The target is competence protein ComEA from Alphaproteobacteria.

Target sequence: MIDLNAATAEELDSVPMLKGHGFEIVRYREERGRFTSLRQLDEVPGLSGKTDGVSDRVTVDDQGNPEVRSR

Starting antibody Fv, with heavy and light chains each numbered sequentially: VH: QVQLVQSGAEVKKPGASVKVSCKASGYTFTDLAMHWVRQAPGQGLEWMGRIGSYEGDPKYAPRLQDRVTMTRDTSTSTVYMELSSLRSEDTAVYYCARLGFFYDDSRYGFWYWGQGTTVTVSS VL: DVVMTQSPLSLPVTLGQPASISCKSSQSLYYYNYPTQLNWFQQRPGQSPRRLIYKVSNRSSGVPDRFSGSGSGTDFTLKISRVEAEDVGVYYCMQDFNPIKTFGQGTRLEIK

The predicted pose of the binder on its target:
Amino acid sequence: MIDLNAATAEELDSVPMLKGHGFEIVRYREERGRFTSLRQLDEVPGLSGKTDGVSDRVTVDDQGNPEVRSR
Amino acid sequence: QVQLVQSGAEVKKPGASVKVSCKASGYTFTDLAMHWVRQAPGQGLEWMGRIGSYEGDPKYAPRLQDRVTMTRDTSTSTVYMELSSLRSEDTAVYYCARLGFFYDDSRYGFWYWGQGTTVTVSS
Amino acid sequence: DVVMTQSPLSLPVTLGQPASISCKSSQSLYYYNYPTQLNWFQQRPGQSPRRLIYKVSNRSSGVPDRFSGSGSGTDFTLKISRVEAEDVGVYYCMQDFNPIKTFGQGTRLEIK
């Protein structure tokens, strides 16, 4: 499982439905804020309607990891 | 129409701190991160850091991370940059800057810039 | 840290003549299948910077077509085909490849 809020653009590009979009996903979380749901991937430029089955490969569940989340 | 309006000029002594404000209007404050860039007299631009839009998580330039703090107040659409332990080399114009809209060509680089805040550090 | 190196740092130009500014990065800005995040800014005397060129070669709205950008990898160029008096100022390249943004030192364009 790849974490949307921690993964590099290269790691995100390793997910078939996200290939070619890793950099834009990272920019989204840097400029718009951390992902709180997988549905927000539809807001990433170029990904709307392309994320079927993404939940089998990626997660936003990093809230229990203090190295990734602030208080 | 988006405008970034910064606080007025400051004169400080070495060892003091300065807090510069940047107020956004005409666009959703929490939509995009705010960046800070400074320019010493006769020198180039130096990126200082940014504060994120939703959770306010900052990221700072490594050279400054021990002395810079960025915060925000969503109720007033204002971002603050505080620089502590001031030195004469911190004399500069301080700019806030950001992307325009995330879904068009203004999302690359810095589309909006504040007018700049002159900070003078002198003994 | 991606270091951006501009040359020349001072560029006196006769009105109507071309100008060319080099920007080199310490690391490649290439990312597979993604536009290179290299931008140019212009700062006129007494003003805040403004974005001139984004993604290497794309002019911002309102920028005259005498400005053009090119390059790839580590080597980038800003050209002005015919310098006008209003072009006086300092030009900066900036990489937006890395979360830590860095600018070139700036190139001061002057009319001689």
């Amino acid at each position: 499982m790849i974490d949307l809020n921690a993964a590099t653009a290269e790691e995100l590009d390793s997910v078939p439905m996200l290939k070619g979009h890793g950099f834009e996903i990272v920019r989204y979380r840097e400029e718009r804020g951390r992902f709180t749901s997988l549905r927000q991937l539809d807001e990433v430029p170029g990904l709307s309607g392309k994320t079927d089955g993404v939940s089998d490969r990626v997660t936003v569940d990093d809230q229990g990891n203090p190295e990734v989340r602030s208080r | 129409q988006v405008q970034l309006v910064q606080s007025g000029a400051e004169v400080k002594k070495p060892g003091a701190s300065v807090k510069v404000s940047c107020k956004a209007s005409g666009y959703t404050f929490t939509d995009l991160a705010m960046h800070w860039v400074r320019q010493a007299p006769g020198q180039g631009l130096e990126w200082m850091g940014r504060i994120g839009s939703y959770e306010g998580d900052p990221k700072y330039a490594p050279r400054l991370q021990d002395r810079v703090t960025m915060t925000r107040d969503t109720s007033t659409s204002t971002v603050y940059m505080e620089l502590s332990s001031l030195r004469s080399e911190d004399t500069a114009v301080y700019y806030c800057a950001r992307l325009g809209f995330f879904y068009d060509d203004s999302r690359y680089g810095f589309w909006y810039w504040g007018q700049g805040t002159t900070v003078t550090v002198s003994s | 840290d991606v270091v951006m190196t501009q040359s020349p740092l001072s560029l006196p130009v006769t009105l109507g003549q071309p100008a060319s500014i080099s920007c080199k990065s310490s690391q490649s800005l290439y990312y597979y299948n993604y536009p290179t995040q290299l931008n140019w800014f212009q700062q006129r005397p007494g003003q805040s910077p403004r974005r001139l060129i984004y993604k290497v070669s794309n002019r911002s709205s309102g920028v005259p077509d005498r400005f053009s950008g090119s390059g790839s990898g580590t080597d980038f160029t800003l050209k002005i085909s015919r310098v006008e008096a209003e072009d006086v100022g300092v030009y900066y390249c900036m990489q937006d490849f890395n979360p830590i943004k860095t600018f070139g030192q700036g190139t001061r364009l002057e009319i001689k």

Every structure and outcome here comes from computational prediction, not from experiment.

The first candidate, heavy S53K, ranks far better than the starting design. In CDR-H2, the serine hydrogen-bonds to the backbone of target E31 and R32, whereas the lysine lies against R32. Elsewhere, light P99 gains contact with target E30, while light Y31 leaves target E10 and heavy R107 leaves target P45. These changes do not readily explain so large a gain. This variant becomes the working design.

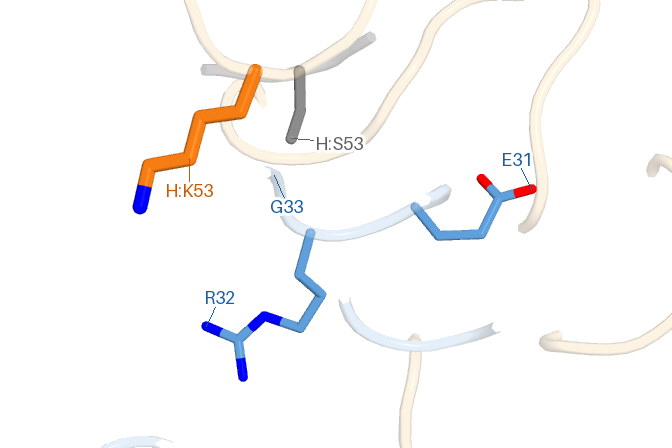
Heavy S53K beside target E31, R32 and G33, with the old side chain in gray, the new one in orange and target residues in blue. The close-ups each come from a single predicted structure, whose polar contacts are dashed; only those that persist from model to model count as bonds in the text.

Light Y34R is predicted to weaken binding and is not kept. The CDR-L1 tyrosine rests against target F23 and E24 and hydrogen-bonds to E24. Arginine retains only the packing on E24, forming no salt bridge despite its complementary charge. The salt bridge to target E30 also passes from heavy R50 to light K101, so the cost may be partly local and partly indirect.

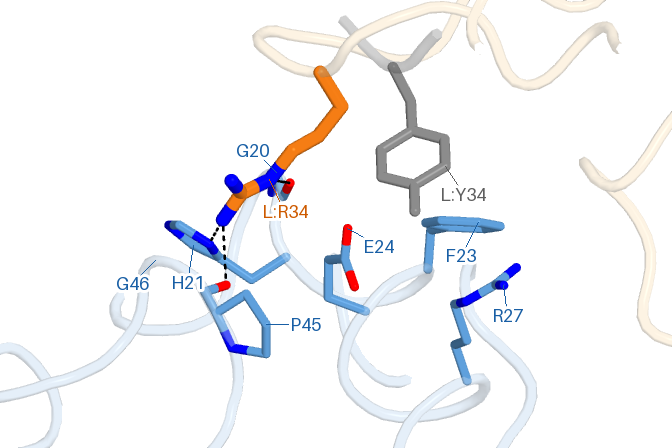
Light Y34R with nearby target residues, including G20, F23 and E24.

With heavy R107Y, the modelled interface deteriorates sharply. The CDR-H3 arginine forms a salt bridge with target E24, and its backbone hydrogen-bonds to target R27. Tyrosine keeps the backbone bond and touches target P45 but cannot supply the charge. The pose shifts, heavy R50 loses its salt bridge, and heavy F102 separates from target R27 and E31. Pairing with E24 appears to outweigh any repulsion between heavy R107 and target R27.

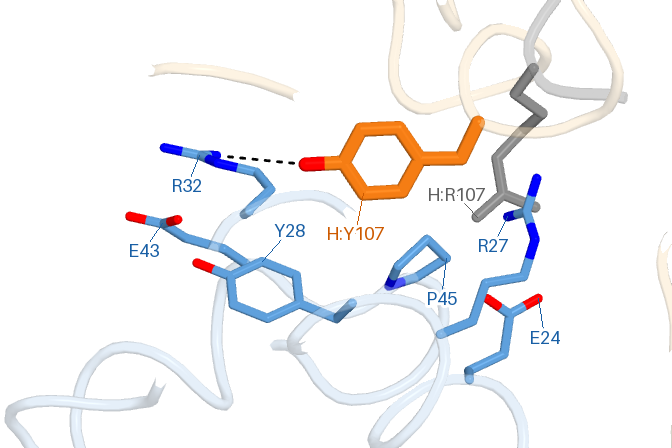
Heavy R107Y among target residues including E24, R27 and P45.

The next candidate combines heavy R50K with light Y34F and ranks far worse than the working design. In CDR-H2, the salt bridge to target E30 gives way to a hydrogen bond from lysine to the E30 backbone. The phenylalanine still covers target F23 and E24 but lacks the hydroxyl that bonded to E24. Heavy Y103 also loses its hold on target E43 and P45. Each conservative substitution gives up a polar contact, and their effects cannot be separated.

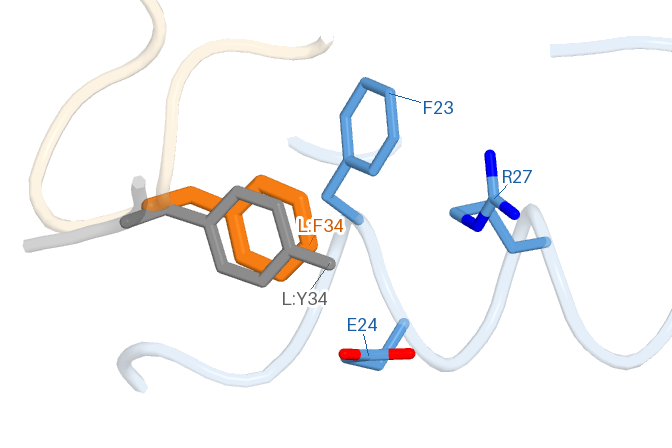
Light Y34F next to target F23, E24 and R27.

Heavy F102D is predicted to weaken binding greatly. In the working design, this CDR-H3 ring nestles among target R27, Y28, E31, R32 and P45. The variant yields no reliable pose, so its contacts are unknown. A small carboxylate probably cannot replace such broad aromatic packing, even with target arginines nearby.

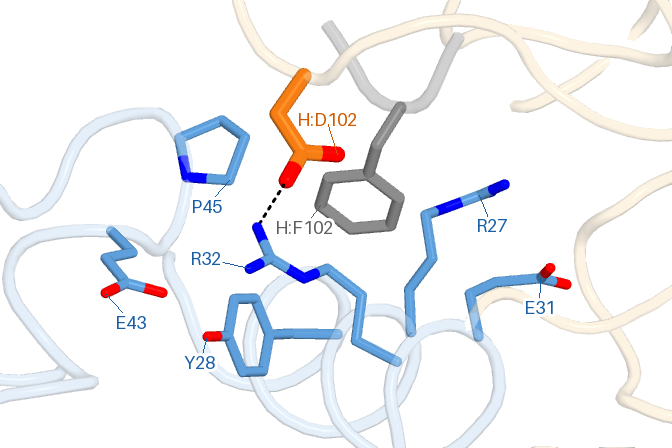
Heavy F102D with target R27, Y28, E31, R32, E43 and P45.

Heavy R107S ranks far worse. Serine has neither the reach nor the charge to reproduce the salt bridge with target E24, and the antibody can no longer be placed with confidence. That both a small side chain and the bulky tyrosine fare badly suggests a need for positive charge here.

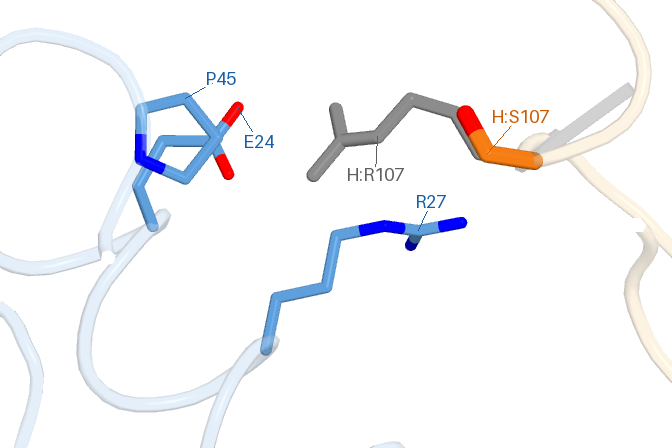
Heavy R107S laid onto the working design's pose, with target E24, R27 and P45.

When heavy L99N and heavy R107D are made together, the modelled interface deteriorates severely. Within CDR-H3, a polar amide replaces the leucine that rests on target E31, and an acid replaces the partner of target E24. No dependable pose emerges. Repulsion from E24 would fit the other results at heavy position 107, but the asparagine may also contribute.

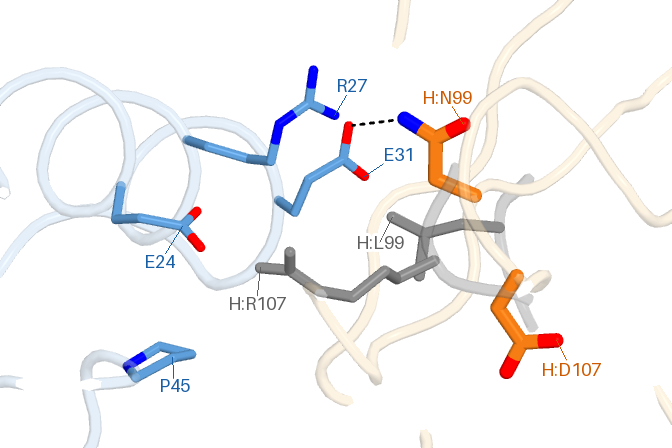
Heavy R107D and heavy L99N with target E24, R27, E31 and P45.

Heavy L99I together with light N33D is predicted to strengthen binding. Isoleucine sits against target E31 as leucine did, and light position 33, in CDR-L1, has no steady target contact before or after. Elsewhere, heavy K59 reaches target E30, and light Y31 trades packing on target A9 for D13 and G20. The loops may settle differently, though neither substitution can be credited alone. Both join heavy S53K in the working design.

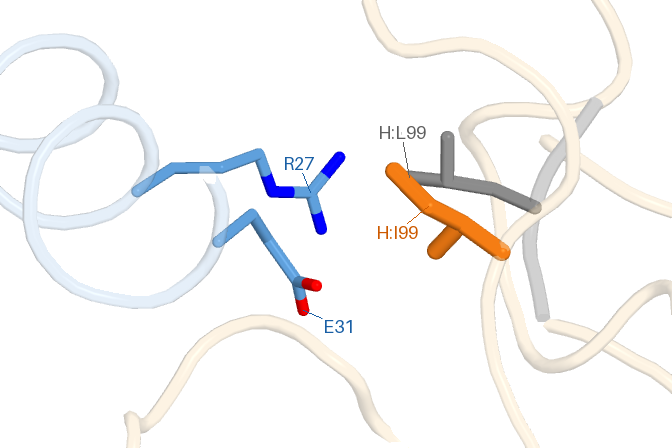
Heavy L99I beside target R27 and E31.

Heavy Y108H ranks far worse than this updated working design. The CDR-H3 tyrosine only grazes target R27, yet the histidine variant has no trustworthy pose. Direct contacts do not account for the result. The tyrosine may instead support the conformation of the loop that presents heavy F102 and R107.

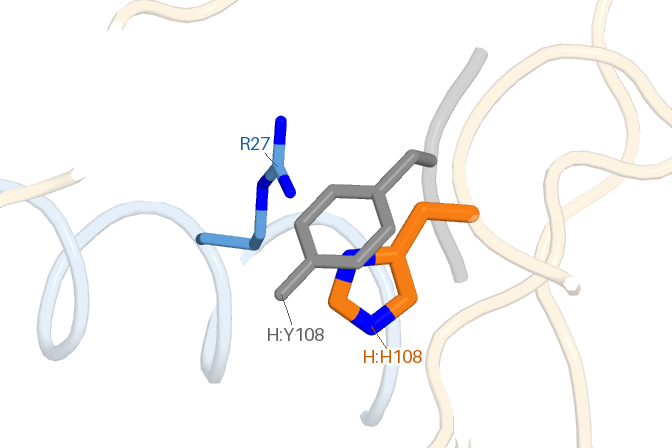
Heavy Y108H superimposed on the working design's pose, with target R27.

Heavy A33L ranks worse. The CDR-H1 alanine sits against target E31, and the two backbones share a hydrogen bond. Leucine keeps a backbone bond to E31 and extends its packing to target E30. However, heavy H35 loses its hydrogen bond to E31, heavy K59 leaves E30, and light Q37 loses a hydrogen bond to target R27. The larger side chain seems to crowd its neighbours.

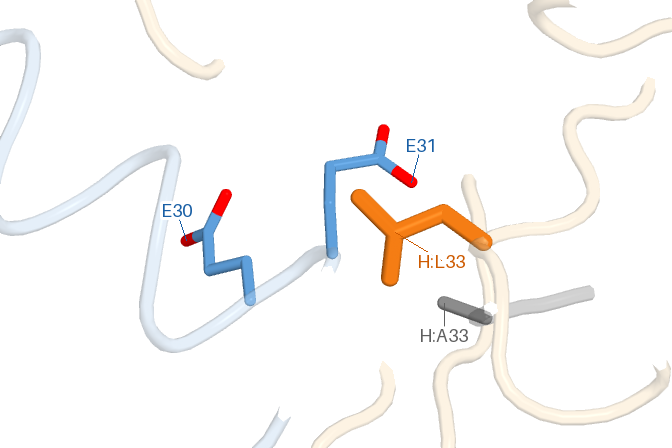
Heavy A33L next to target E30 and E31.

For light P99F, the prediction is weaker binding. The CDR-L3 proline touches only target E30, while phenylalanine spreads across F23, V26, R27 and E30. The heavy chain gains contacts too, but light Y31 loses its packing on target G20 and its hydrogen bonds to the backbone of G22 and F23. The added bulk plausibly disturbs the seating of CDR-L1, and the working design keeps proline.

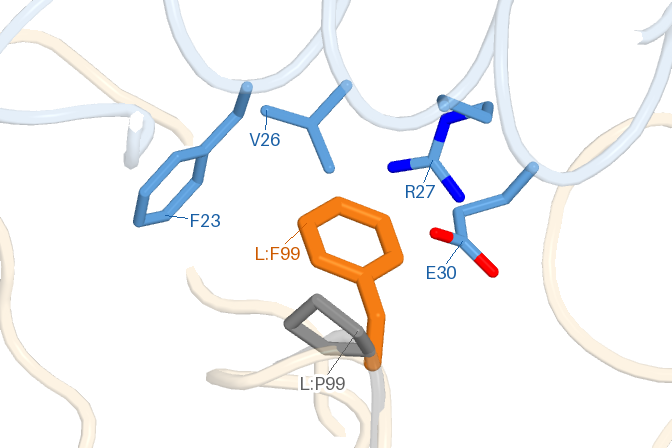
Light P99F with target F23, V26, R27 and E30.

Light Y34R, now made in the design carrying heavy L99I and light N33D, ranks better. The tyrosine's contacts with target F23 and E24 are replaced by a hydrogen bond from arginine to the backbone of target G20. This comes despite light Q37 losing its bond to target R27 and light K101 approaching that like charge. The same substitution ranked worse earlier, so its effect depends on the background. The adjacent light D33 might orient the arginine or offset its charge, but no candidate separates its role from that of heavy I99. Light Y34R is carried forward.

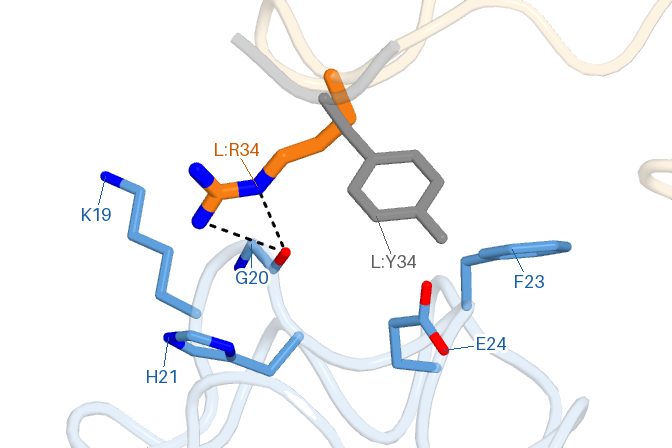
Light Y34R with target K19, G20, H21, F23 and E24.

Heavy K53P leaves the ranking essentially unchanged. Lysine contacts target R32, whereas proline lies along E31, R32 and G33. Meanwhile, light D96 loses its backbone hydrogen bond to target R27, and light P99 parts from target E30. Since proline does about as well, the earlier gain over serine probably does not depend on positive charge. Lysine stays in the working design.

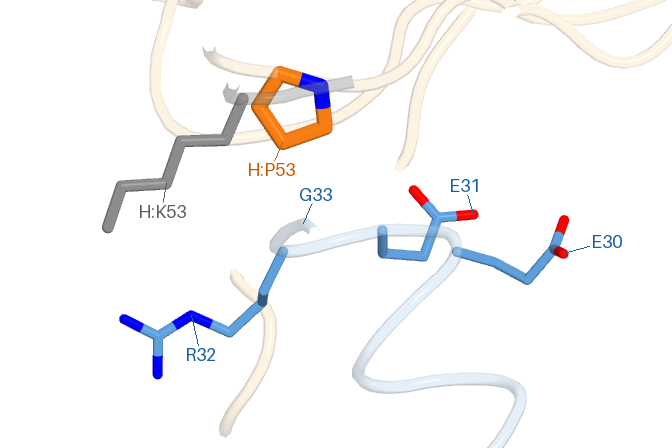
Heavy K53P beside target E30, E31, R32 and G33.

Pairing heavy L32F with heavy Y108T is predicted to weaken binding substantially. The CDR-H1 leucine leans on target R32, the tyrosine makes only glancing contact with target R27, and the variant cannot be positioned reliably. The result agrees with a supporting role for heavy Y108, although a cost from the larger ring at heavy position 32 cannot be excluded.

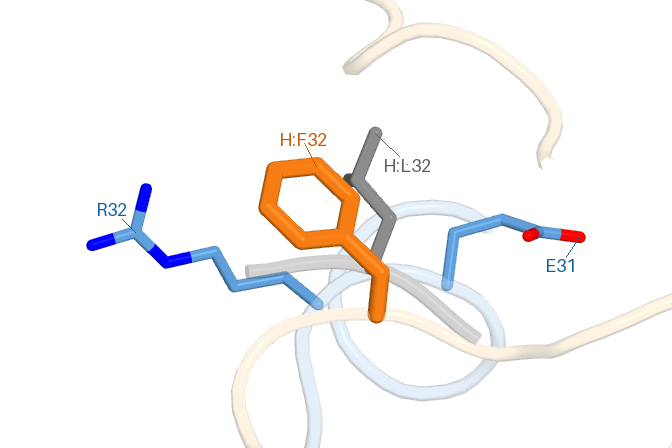
Heavy L32F next to target E31 and R32.

A candidate with heavy R107I and light D96Y ranks far worse. Isoleucine gives up the salt bridge to target E24 and merely brushes target R32. In CDR-L3, tyrosine keeps the aspartate's backbone hydrogen bond to target R27, packs against that residue and hydrogen-bonds to target E31, but the salt bridge to R27 is gone. The pose shifts, and heavy F102 comes away from target R27 and Y28. Losing the charge pairs is a likely cause, with each substitution's share unresolved.

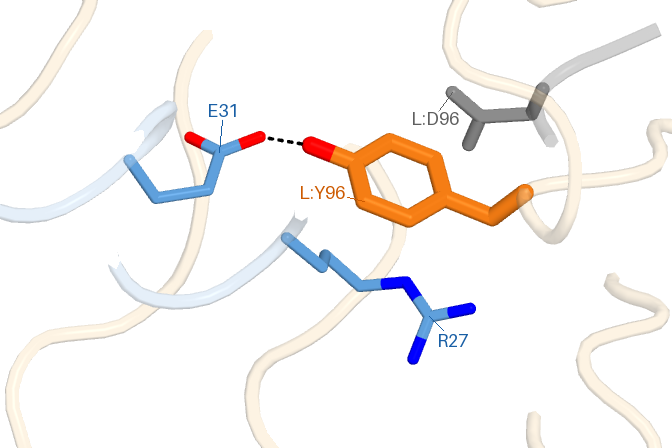
Light D96Y with target R27 and E31.

The best design overall carries heavy S53K, heavy L99I, light N33D and light Y34R. It ranks far better than the starting design, and its interface is predicted with confidence.

Final sequence: VH: QVQLVQSGAEVKKPGASVKVSCKASGYTFTDLAMHWVRQAPGQGLEWMGRIGKYEGDPKYAPRLQDRVTMTRDTSTSTVYMELSSLRSEDTAVYYCARIGFFYDDSRYGFWYWGQGTTVTVSS VL: DVVMTQSPLSLPVTLGQPASISCKSSQSLYYYDRPTQLNWFQQRPGQSPRRLIYKVSNRSSGVPDRFSGSGSGTDFTLKISRVEAEDVGVYYCMQDFNPIKTFGQGTRLEIK

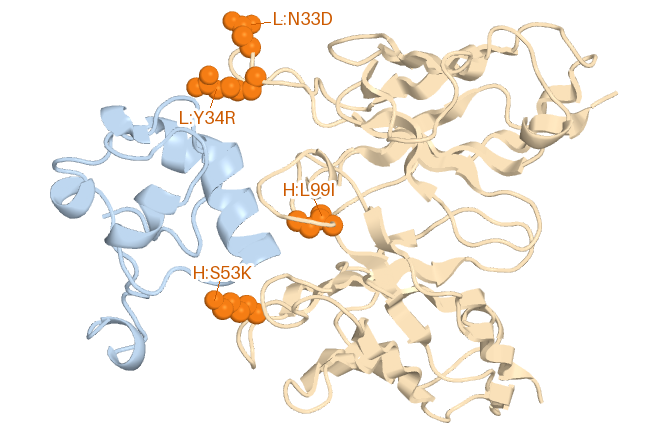
The whole final complex, with the target in pale blue, the antibody in pale orange and side chains that differ from the start as orange spheres.

Against this target, the predictions favor a binder that matches the charges along the helix from G22 to R32. Heavy R107 pairs with target E24, light D96 with target R27, and heavy R50 with target E30. The evidence is strongest for heavy R107, since the other two are changed only alongside another substitution. An aromatic ring at heavy position 102 supplies broad packing, while heavy Y103 and light Y31 add hydrogen bonds to the target backbone.

Around target E31 and R32, the preferred designs have a small residue at heavy position 33, a hydrogen-bonding histidine at heavy 35, an aliphatic residue at heavy 99, and lysine or proline in place of serine at heavy 53. Arginine at light position 34 is favored only in the background containing heavy I99 and light D33.

The predictions argue against removing the charge at heavy 107, putting an acid at heavy 102, replacing heavy Y108 despite its slight contact, and adding bulk at heavy 33 or light 99, where extra packing comes with the loss of hydrogen bonds elsewhere.